# Side-chain changes in a minibinder against a mycobacterial HxlR-type protein

The starting design was an 82-residue helical minibinder set against an HTH hxlR-type domain-containing protein from Mycobacteriales. All structures and binding effects were computed with a model, not measured.

Target sequence: MQAGAYIDSVSESSTLAYDVFAKKCPSRQVFEHVTGKWGALVLGTLGTGPQRFGEIRAQVEGISDRMLTQTLRTLCDDGLAVRATASPAHPDYQLTDAGQVVAVAVRTLIAAVEAAMERGAGG

Starting design: SNLSKYSKKQRKVIIKIAMKALPLALQYMKNEGIKVDEEVAAQLAELVGEIIVEDGDLDENISDEEIMMLFDWAFERYEAAQ

A model of the two together, with the target as the first chain:
Amino acid sequence: MQAGAYIDSVSESSTLAYDVFAKKCPSRQVFEHVTGKWGALVLGTLGTGPQRFGEIRAQVEGISDRMLTQTLRTLCDDGLAVRATASPAHPDYQLTDAGQVVAVAVRTLIAAVEAAMERGAGG
Amino acid sequence: SNLSKYSKKQRKVIIKIAMKALPLALQYMKNEGIKVDEEVAAQLAELVGEIIVEDGDLDENISDEEIMMLFDWAFERYEAAQ
Repeated sequence: MQAGAYIDSVSESSTLAYDVFAKKCPSRQVFEHVTGKWGALVLGTLGTGPQRFGEIRAQVEGISDRMLTQTLRTLCDDGLAVRATASPAHPDYQLTDAGQVVAVAVRTLIAAVEAAMERGAGG
Repeated sequence: SNLSKYSKKQRKVIIKIAMKALPLALQYMKNEGIKVDEEVAAQLAELVGEIIVEDGDLDENISDEEIMMLFDWAFERYEAAQ
């Protein structure tokens, strides 16, 4: 079993250290960030490649500027996103390798929710 | 800057936040490798105040940490206005 380098913001504790069902596990906090109100949506958006703040903002309807700022900072602290340094005046946000793995799962969840709603609506 | 589109209450909040944000804007520019320019820093600081009141928040007690996090968006808006 391997701990992902991109989740280094949570401490490693053993060979099977991470258990999101354990309240004290550092991965529990990351899981809560990912599945929170805005984390999943922002991650899903970043799956298409690097984006500036304004581009993400336009895609995540209803998110306030302060919420998006905090969500991006949290994902970066968790090692799932990185603020790109290609231009000092033009930061882009993009997924790390670990973030890409998580974002694929998030987009799958989004698709499943939409499919579930279609079944209920179509009766 | 043109603050005429904000209410009197909003303008007071913008100005108070901008005064607090100004030294942080200078720090942001230094940290990001942007040539430090006091007029640009003042505009960024004011934009942070505008962002806060546009979200509907009239709470002047925004922390330094929250202000620093808003500069990426403020700088995007600054550039778009150039």

Binder helix 3 supplied most of the interface. Its Trp73 lay against target Phe53, Gly54, Arg57 and Asp65, while its Met69 and Leu70 covered target Thr69. Acidic binder residues formed salt bridges around this core: Glu32 and Asp72 with target Arg83, Asp57 and Glu66 with target Arg66, and Glu79 with target Arg52.

Each mutant was compared with the parent sequence, the best design up to that point. Residues below are the binder's unless assigned to the target.

## E66K + F75Y + E79Y

This mutant was predicted to weaken binding sharply and gave no reliable complex. In helix 3, Phe75 had only grazed target Ala89, but Glu66 and Glu79 had paired with target Arg66 and Arg52. Removing both acids and placing lysine near an arginine probably spoiled the charge match.

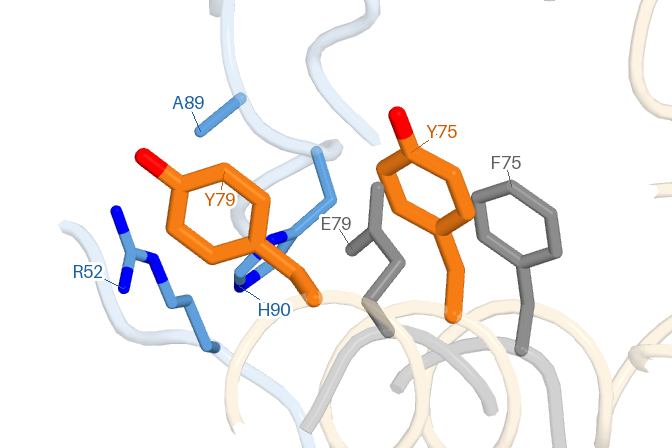
F75Y and E79Y with target Arg52, Ala89 and His90, showing old side chains in gray, new ones in orange and target residues in blue. Throughout, dashed lines are the polar contacts of just the one model drawn; the text counts only contacts that most of the models share.

## E32D + M69I

The modelled interaction became much stronger, and this mutant became the parent sequence. In helix 1, the shorter Asp32 kept the salt bridge to target Arg83. Ile69 retained methionine's contacts with target Thr69 and Arg73 and added target Phe53, suggesting that a branched hydrophobe fitted this patch better. Glu66 lost its bridge to target Arg66, which gained contacts with Asp57 and the Asp59 backbone. Neither change was tested alone.

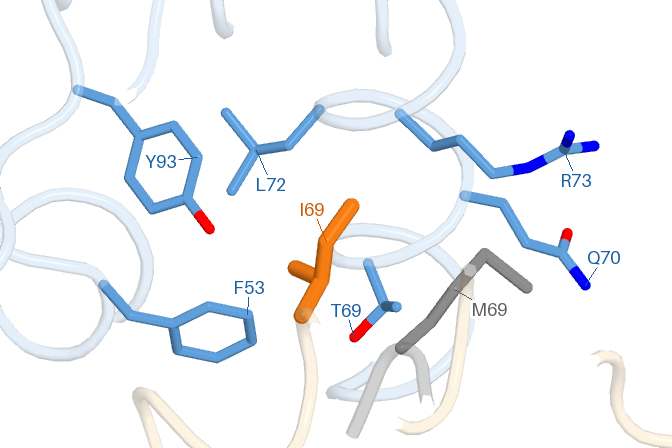
M69I with target Phe53, Thr69, Gln70, Leu72, Arg73 and Tyr93.

## D57Q + E66T + I69M

The predicted effect was strongly negative, with no dependable placement of the binder. The changes removed the loop charge that paired with target Arg66, the glutamate that hydrogen-bonded to target Gln70, and the isoleucine that reached target Phe53. Met69 had allowed docking in the starting design, so it was unlikely to be the sole cause.

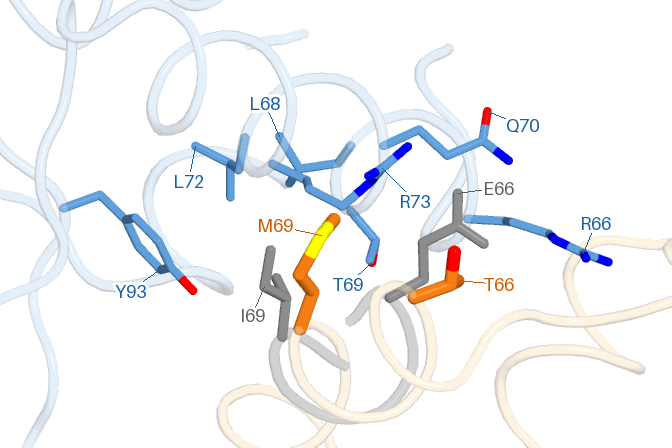
I69M and E66T overlaid on the parent pose, near target Arg66, Thr69, Gln70 and Arg73.

## D57E + D59W + E76R

Predicted binding fell steeply, and the docking was uncertain. Glu76 in helix 3 had paired with target Arg52 and hydrogen-bonded to the backbone of target Phe53 and Gly54, a site likely to repel arginine. The longer Glu57 and bulky Trp59 may also have disturbed the loop around target Arg66.

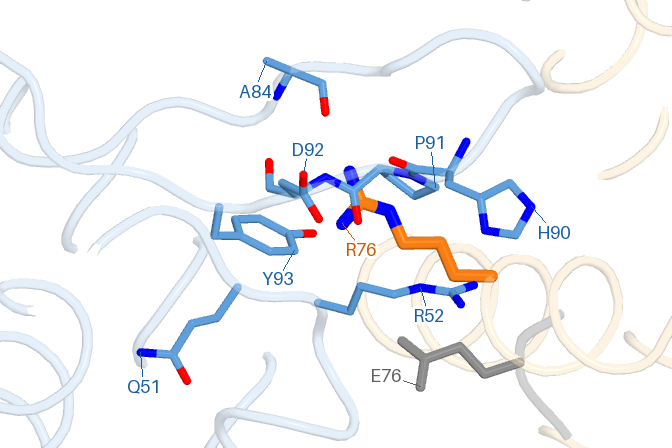
E76R overlaid on the parent pose, near target Arg52, His90, Pro91 and Tyr93.

## D55S + E66R + I69V

These changes were predicted to weaken binding greatly, leaving the pose unresolved. Asp55 in helix 2 had hydrogen-bonded to the backbone of target Asp65 and Arg66, which serine might not reach. Arg66 brought positive charge to an arginine-rich surface, and Val69 offered less hydrophobic bulk to target Phe53.

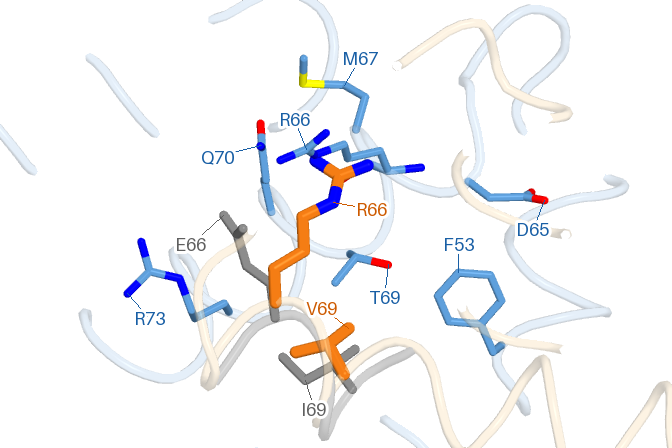
I69V and E66R overlaid on the parent pose, near target Phe53, Arg66, Thr69, Gln70 and Arg73.

## D59E + L70I

The modelled interaction became weaker. Glu59 lost the backbone hydrogen bond to target Arg66, and Ile70 touched target Thr69 but no longer target Asp65. Ile52 and Asp57 also lost packing against target Arg66. Glu66 regained its salt bridge there, apparently too little to compensate.

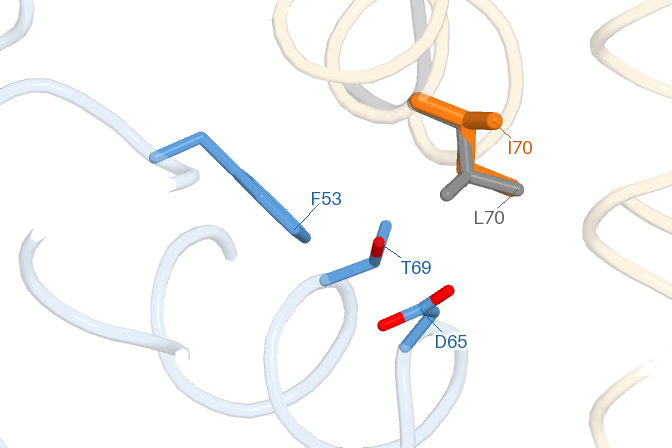
L70I with target Phe53, Asp65 and Thr69.

## Q43E + E60D + F75Y

This combination was predicted to strengthen binding and became the parent sequence. Tyr75 settled against target Ala89, which phenylalanine had only brushed. Positions 43 (helix 2) and 60 (loop) made no lasting target contact before or after, and Asp57 lost packing against target Arg66 while keeping its salt bridge. Tyrosine was a plausible contributor, though the added negative charge at 43 could also have helped.

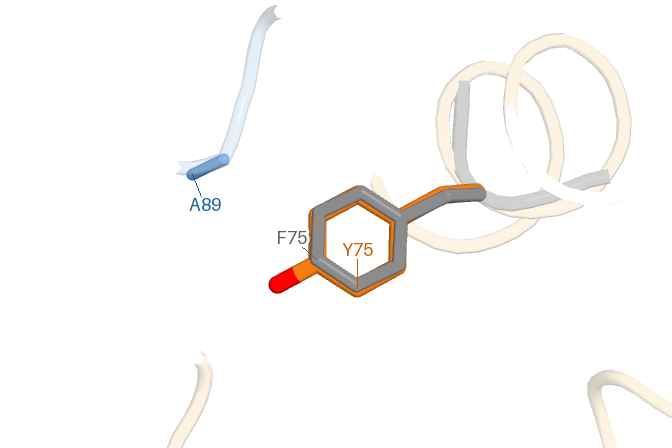
F75Y with target Ala89.

## Y28A + D57N + E79F

The predicted effect was large and negative. Asn57 still touched target Arg66 and hydrogen-bonded to it through its own backbone, but could not form a salt bridge. Ala28 (helix 1) and Phe79 lost their predecessors' marginal contacts. Asp32 also lost its bridge to target Arg83, and Ile34 left target Ala89. A new bridge from Glu66 to target Arg73 apparently did not offset these losses.

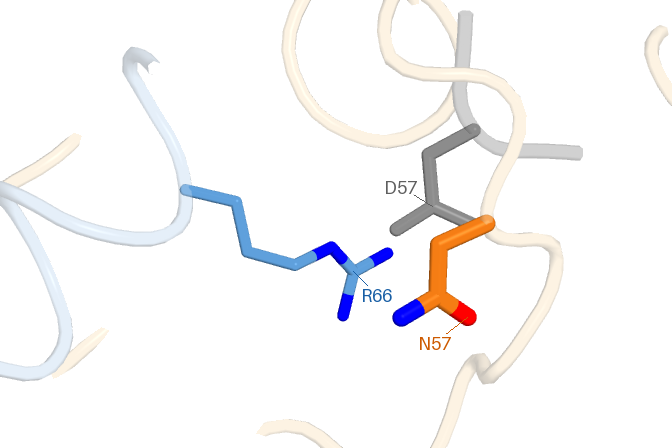
D57N with target Arg66.

## L70P + D72R + E79V

Binding was predicted to be far weaker, and no trustworthy complex emerged. Asp72 had paired with target Arg83, hydrogen-bonded to target Tyr93 and rested against target Pro91. Arginine reversed that charge, while proline at 70 probably distorted helix 3. Glu79 had little contact to lose.

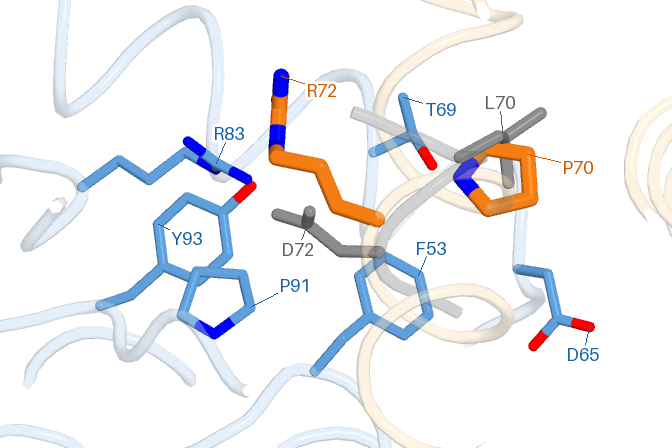
D72R and L70P overlaid on the parent pose, near target Phe53, Asp65, Thr69, Arg83, Pro91 and Tyr93.

## D32E + D55N + E66G

The modelled interaction weakened markedly, without a well-defined pose. Glu32 had reached target Arg83 in the starting design, making the other changes likelier causes. Asn55 removed a carboxylate suited to accepting hydrogen bonds from the target backbone. Gly66 removed the side chain contacting target Thr69 and Gln70 and may have loosened helix 3.

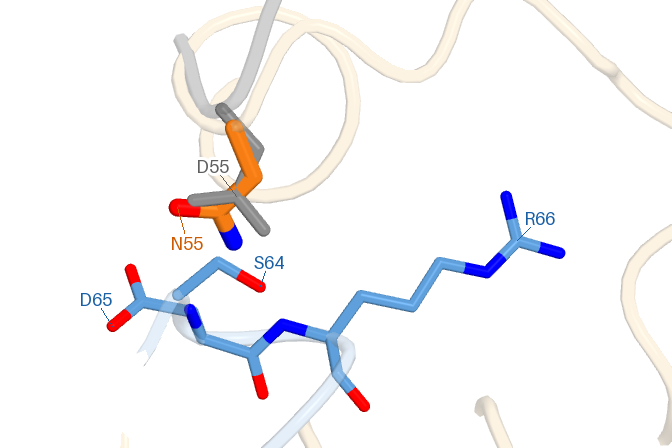
D55N overlaid on the parent pose, near target Ser64, Asp65 and Arg66.

## D57S + E76Q + E79Q

A strongly negative effect was predicted, and the binder's position was uncertain. Three acids became neutral, including Asp57 at target Arg66 and Glu76 beside target Arg52 and the target's Phe53–Gly54 backbone. Polarity without charge appeared insufficient for at least one of these sites.

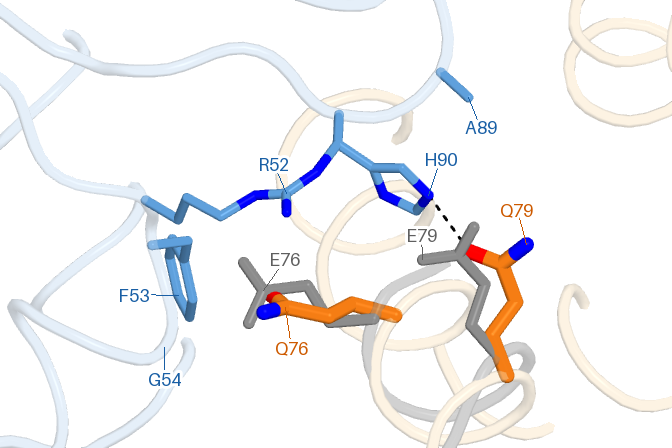
E76Q and E79Q with target Arg52, Phe53, Gly54, Ala89 and His90.

## L70D + W73M + E76Q

This mutant was predicted to bind much more weakly and could not be docked reliably. Methionine lacked both the broad ring that Trp73 had laid across the core and the NH it had offered target Asp65. Asp70 put a like charge near that same target aspartate, and Gln76 removed the charge beside target Arg52.

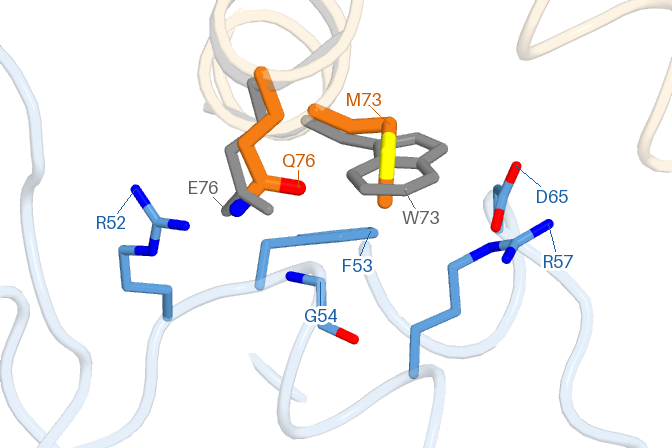
W73M and E76Q overlaid on the parent pose, near target Arg52, Phe53, Gly54, Arg57 and Asp65.

## D57T + E65N + D72P

Predicted binding dropped heavily, with no settled pose. The acids that had bridged to target Arg66 and Arg83 were both removed, and Pro72 probably disrupted helix 3. Asn65 also replaced a glutamate that had lain against target Arg73.

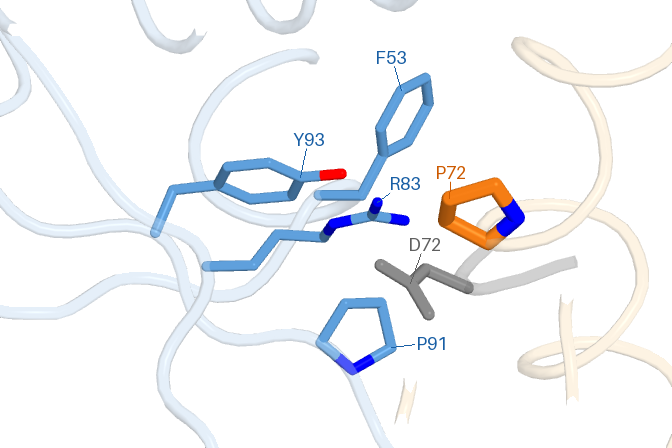
D72P with target Phe53, Arg83, Pro91 and Tyr93.

## D57Q + L70N

The pair was predicted to weaken binding severely, and the model could not place the binder with certainty. Gln57 gave up the charge facing target Arg66. Asn70 put a polar amide where leucine had covered target Asp65 and Thr69, probably at a cost in hydrophobic packing.

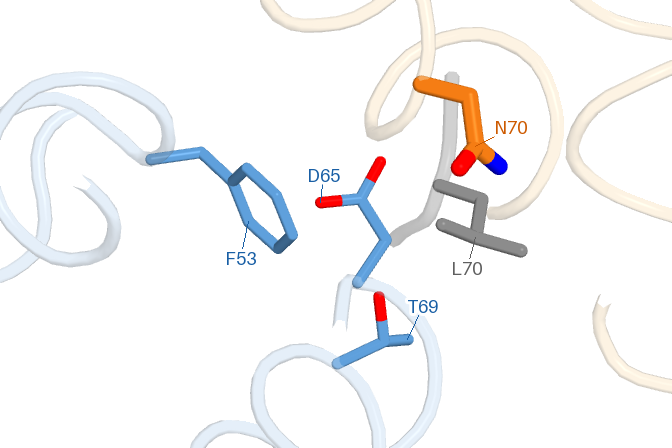
L70N with target Phe53, Asp65 and Thr69.

## D32S + S63D + E79M

The predicted effect was negative. Ser32 lost the salt bridge to target Arg83, and Met79 made no steady contact. Loop residue 63 exchanged a hydrogen bond for a salt bridge to target Arg73. Glu65 gained one too, but approached target Asp77. The bridge to target Arg83 may have been worth more than these gains.

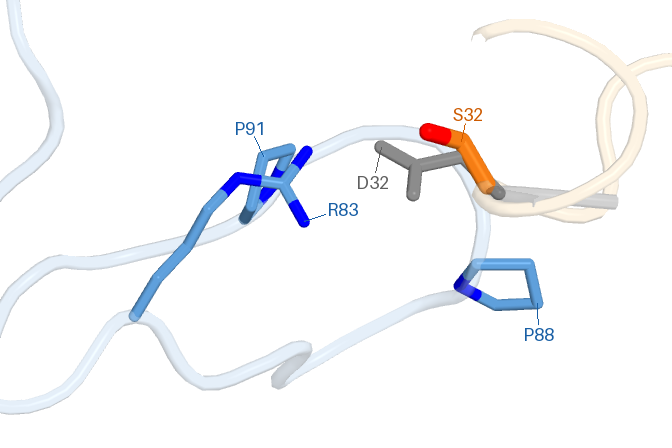
D32S with target Arg83, Pro88 and Pro91.

## S63A + E65V + E79L

Predicted binding was essentially unchanged, and the parent sequence was retained. Ala63 lost the hydrogen bond to target Arg73, Val65 kept contact with that arginine, and Leu79 only skimmed target Ala89. Glu66 traded its hydrogen bond to target Gln70 for a bridge to target Arg73, perhaps offsetting the loss.

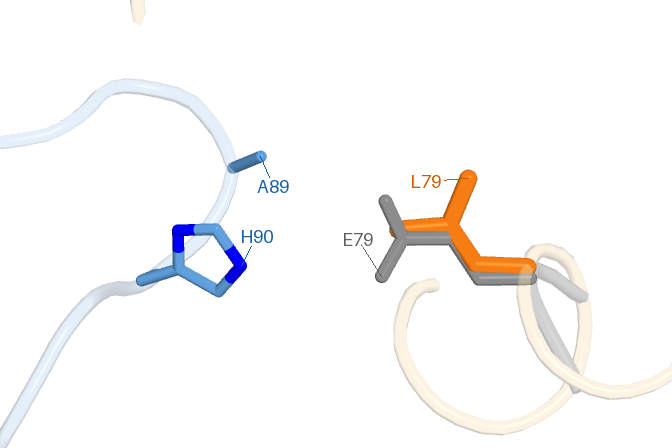
E79L with target Ala89 and His90.

## D55E + Y75M + E79K

The modelled interaction became far weaker. The longer Glu55 kept the hydrogen bond to the backbone of target Asp65 but lost the one to target Arg66. Met75 and Ile34 both lost contact with target Ala89. Lys79 hydrogen-bonded to that alanine's backbone, though its charge may have been unfavorable on this basic face.

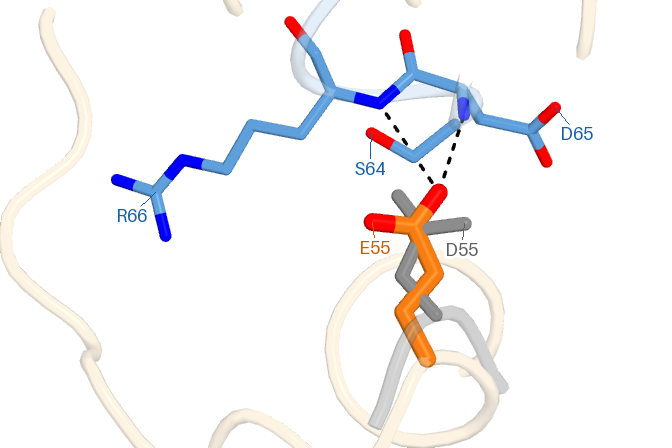
D55E with target Ser64, Asp65 and Arg66.

## The final design and what the target favors

The best design carried E32D + M69I and Q43E + E60D + F75Y, and was predicted to bind far more strongly than the starting design.

Final design: SNLSKYSKKQRKVIIKIAMKALPLALQYMKNDGIKVDEEVAAELAELVGEIIVEDGDLDDNISDEEIMILFDWAYERYEAAQ

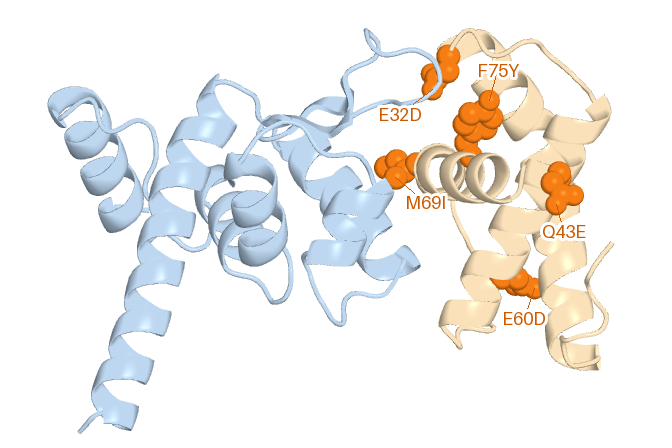
The final complex, with the target in pale blue, the binder in pale orange and side chains that differ from the start as orange spheres.

Because changes always came in groups, preferences at single positions remain inferences. The predictions favor an intact helix 3 with a hydrophobic core: Ile69 against target Phe53, Leu70 over target Thr69, and Trp73 spanning target Phe53, Gly54, Arg57 and Asp65. Tyr75 extends the contact to target Ala89.

Around that core they favor well-placed acids: Asp57 at target Arg66, Asp32 and Asp72 at target Arg83, and Glu66 near target Gln70 and Arg73. Asp55 and Glu76 supply hydrogen bonds to the target backbone, where both length and charge appear to matter. Positions 63, 65 and 79 seem more tolerant. The predictions argue against neutralizing the key acids, adding lysine or arginine to this face, making the core smaller or more polar, and placing proline or glycine in helix 3.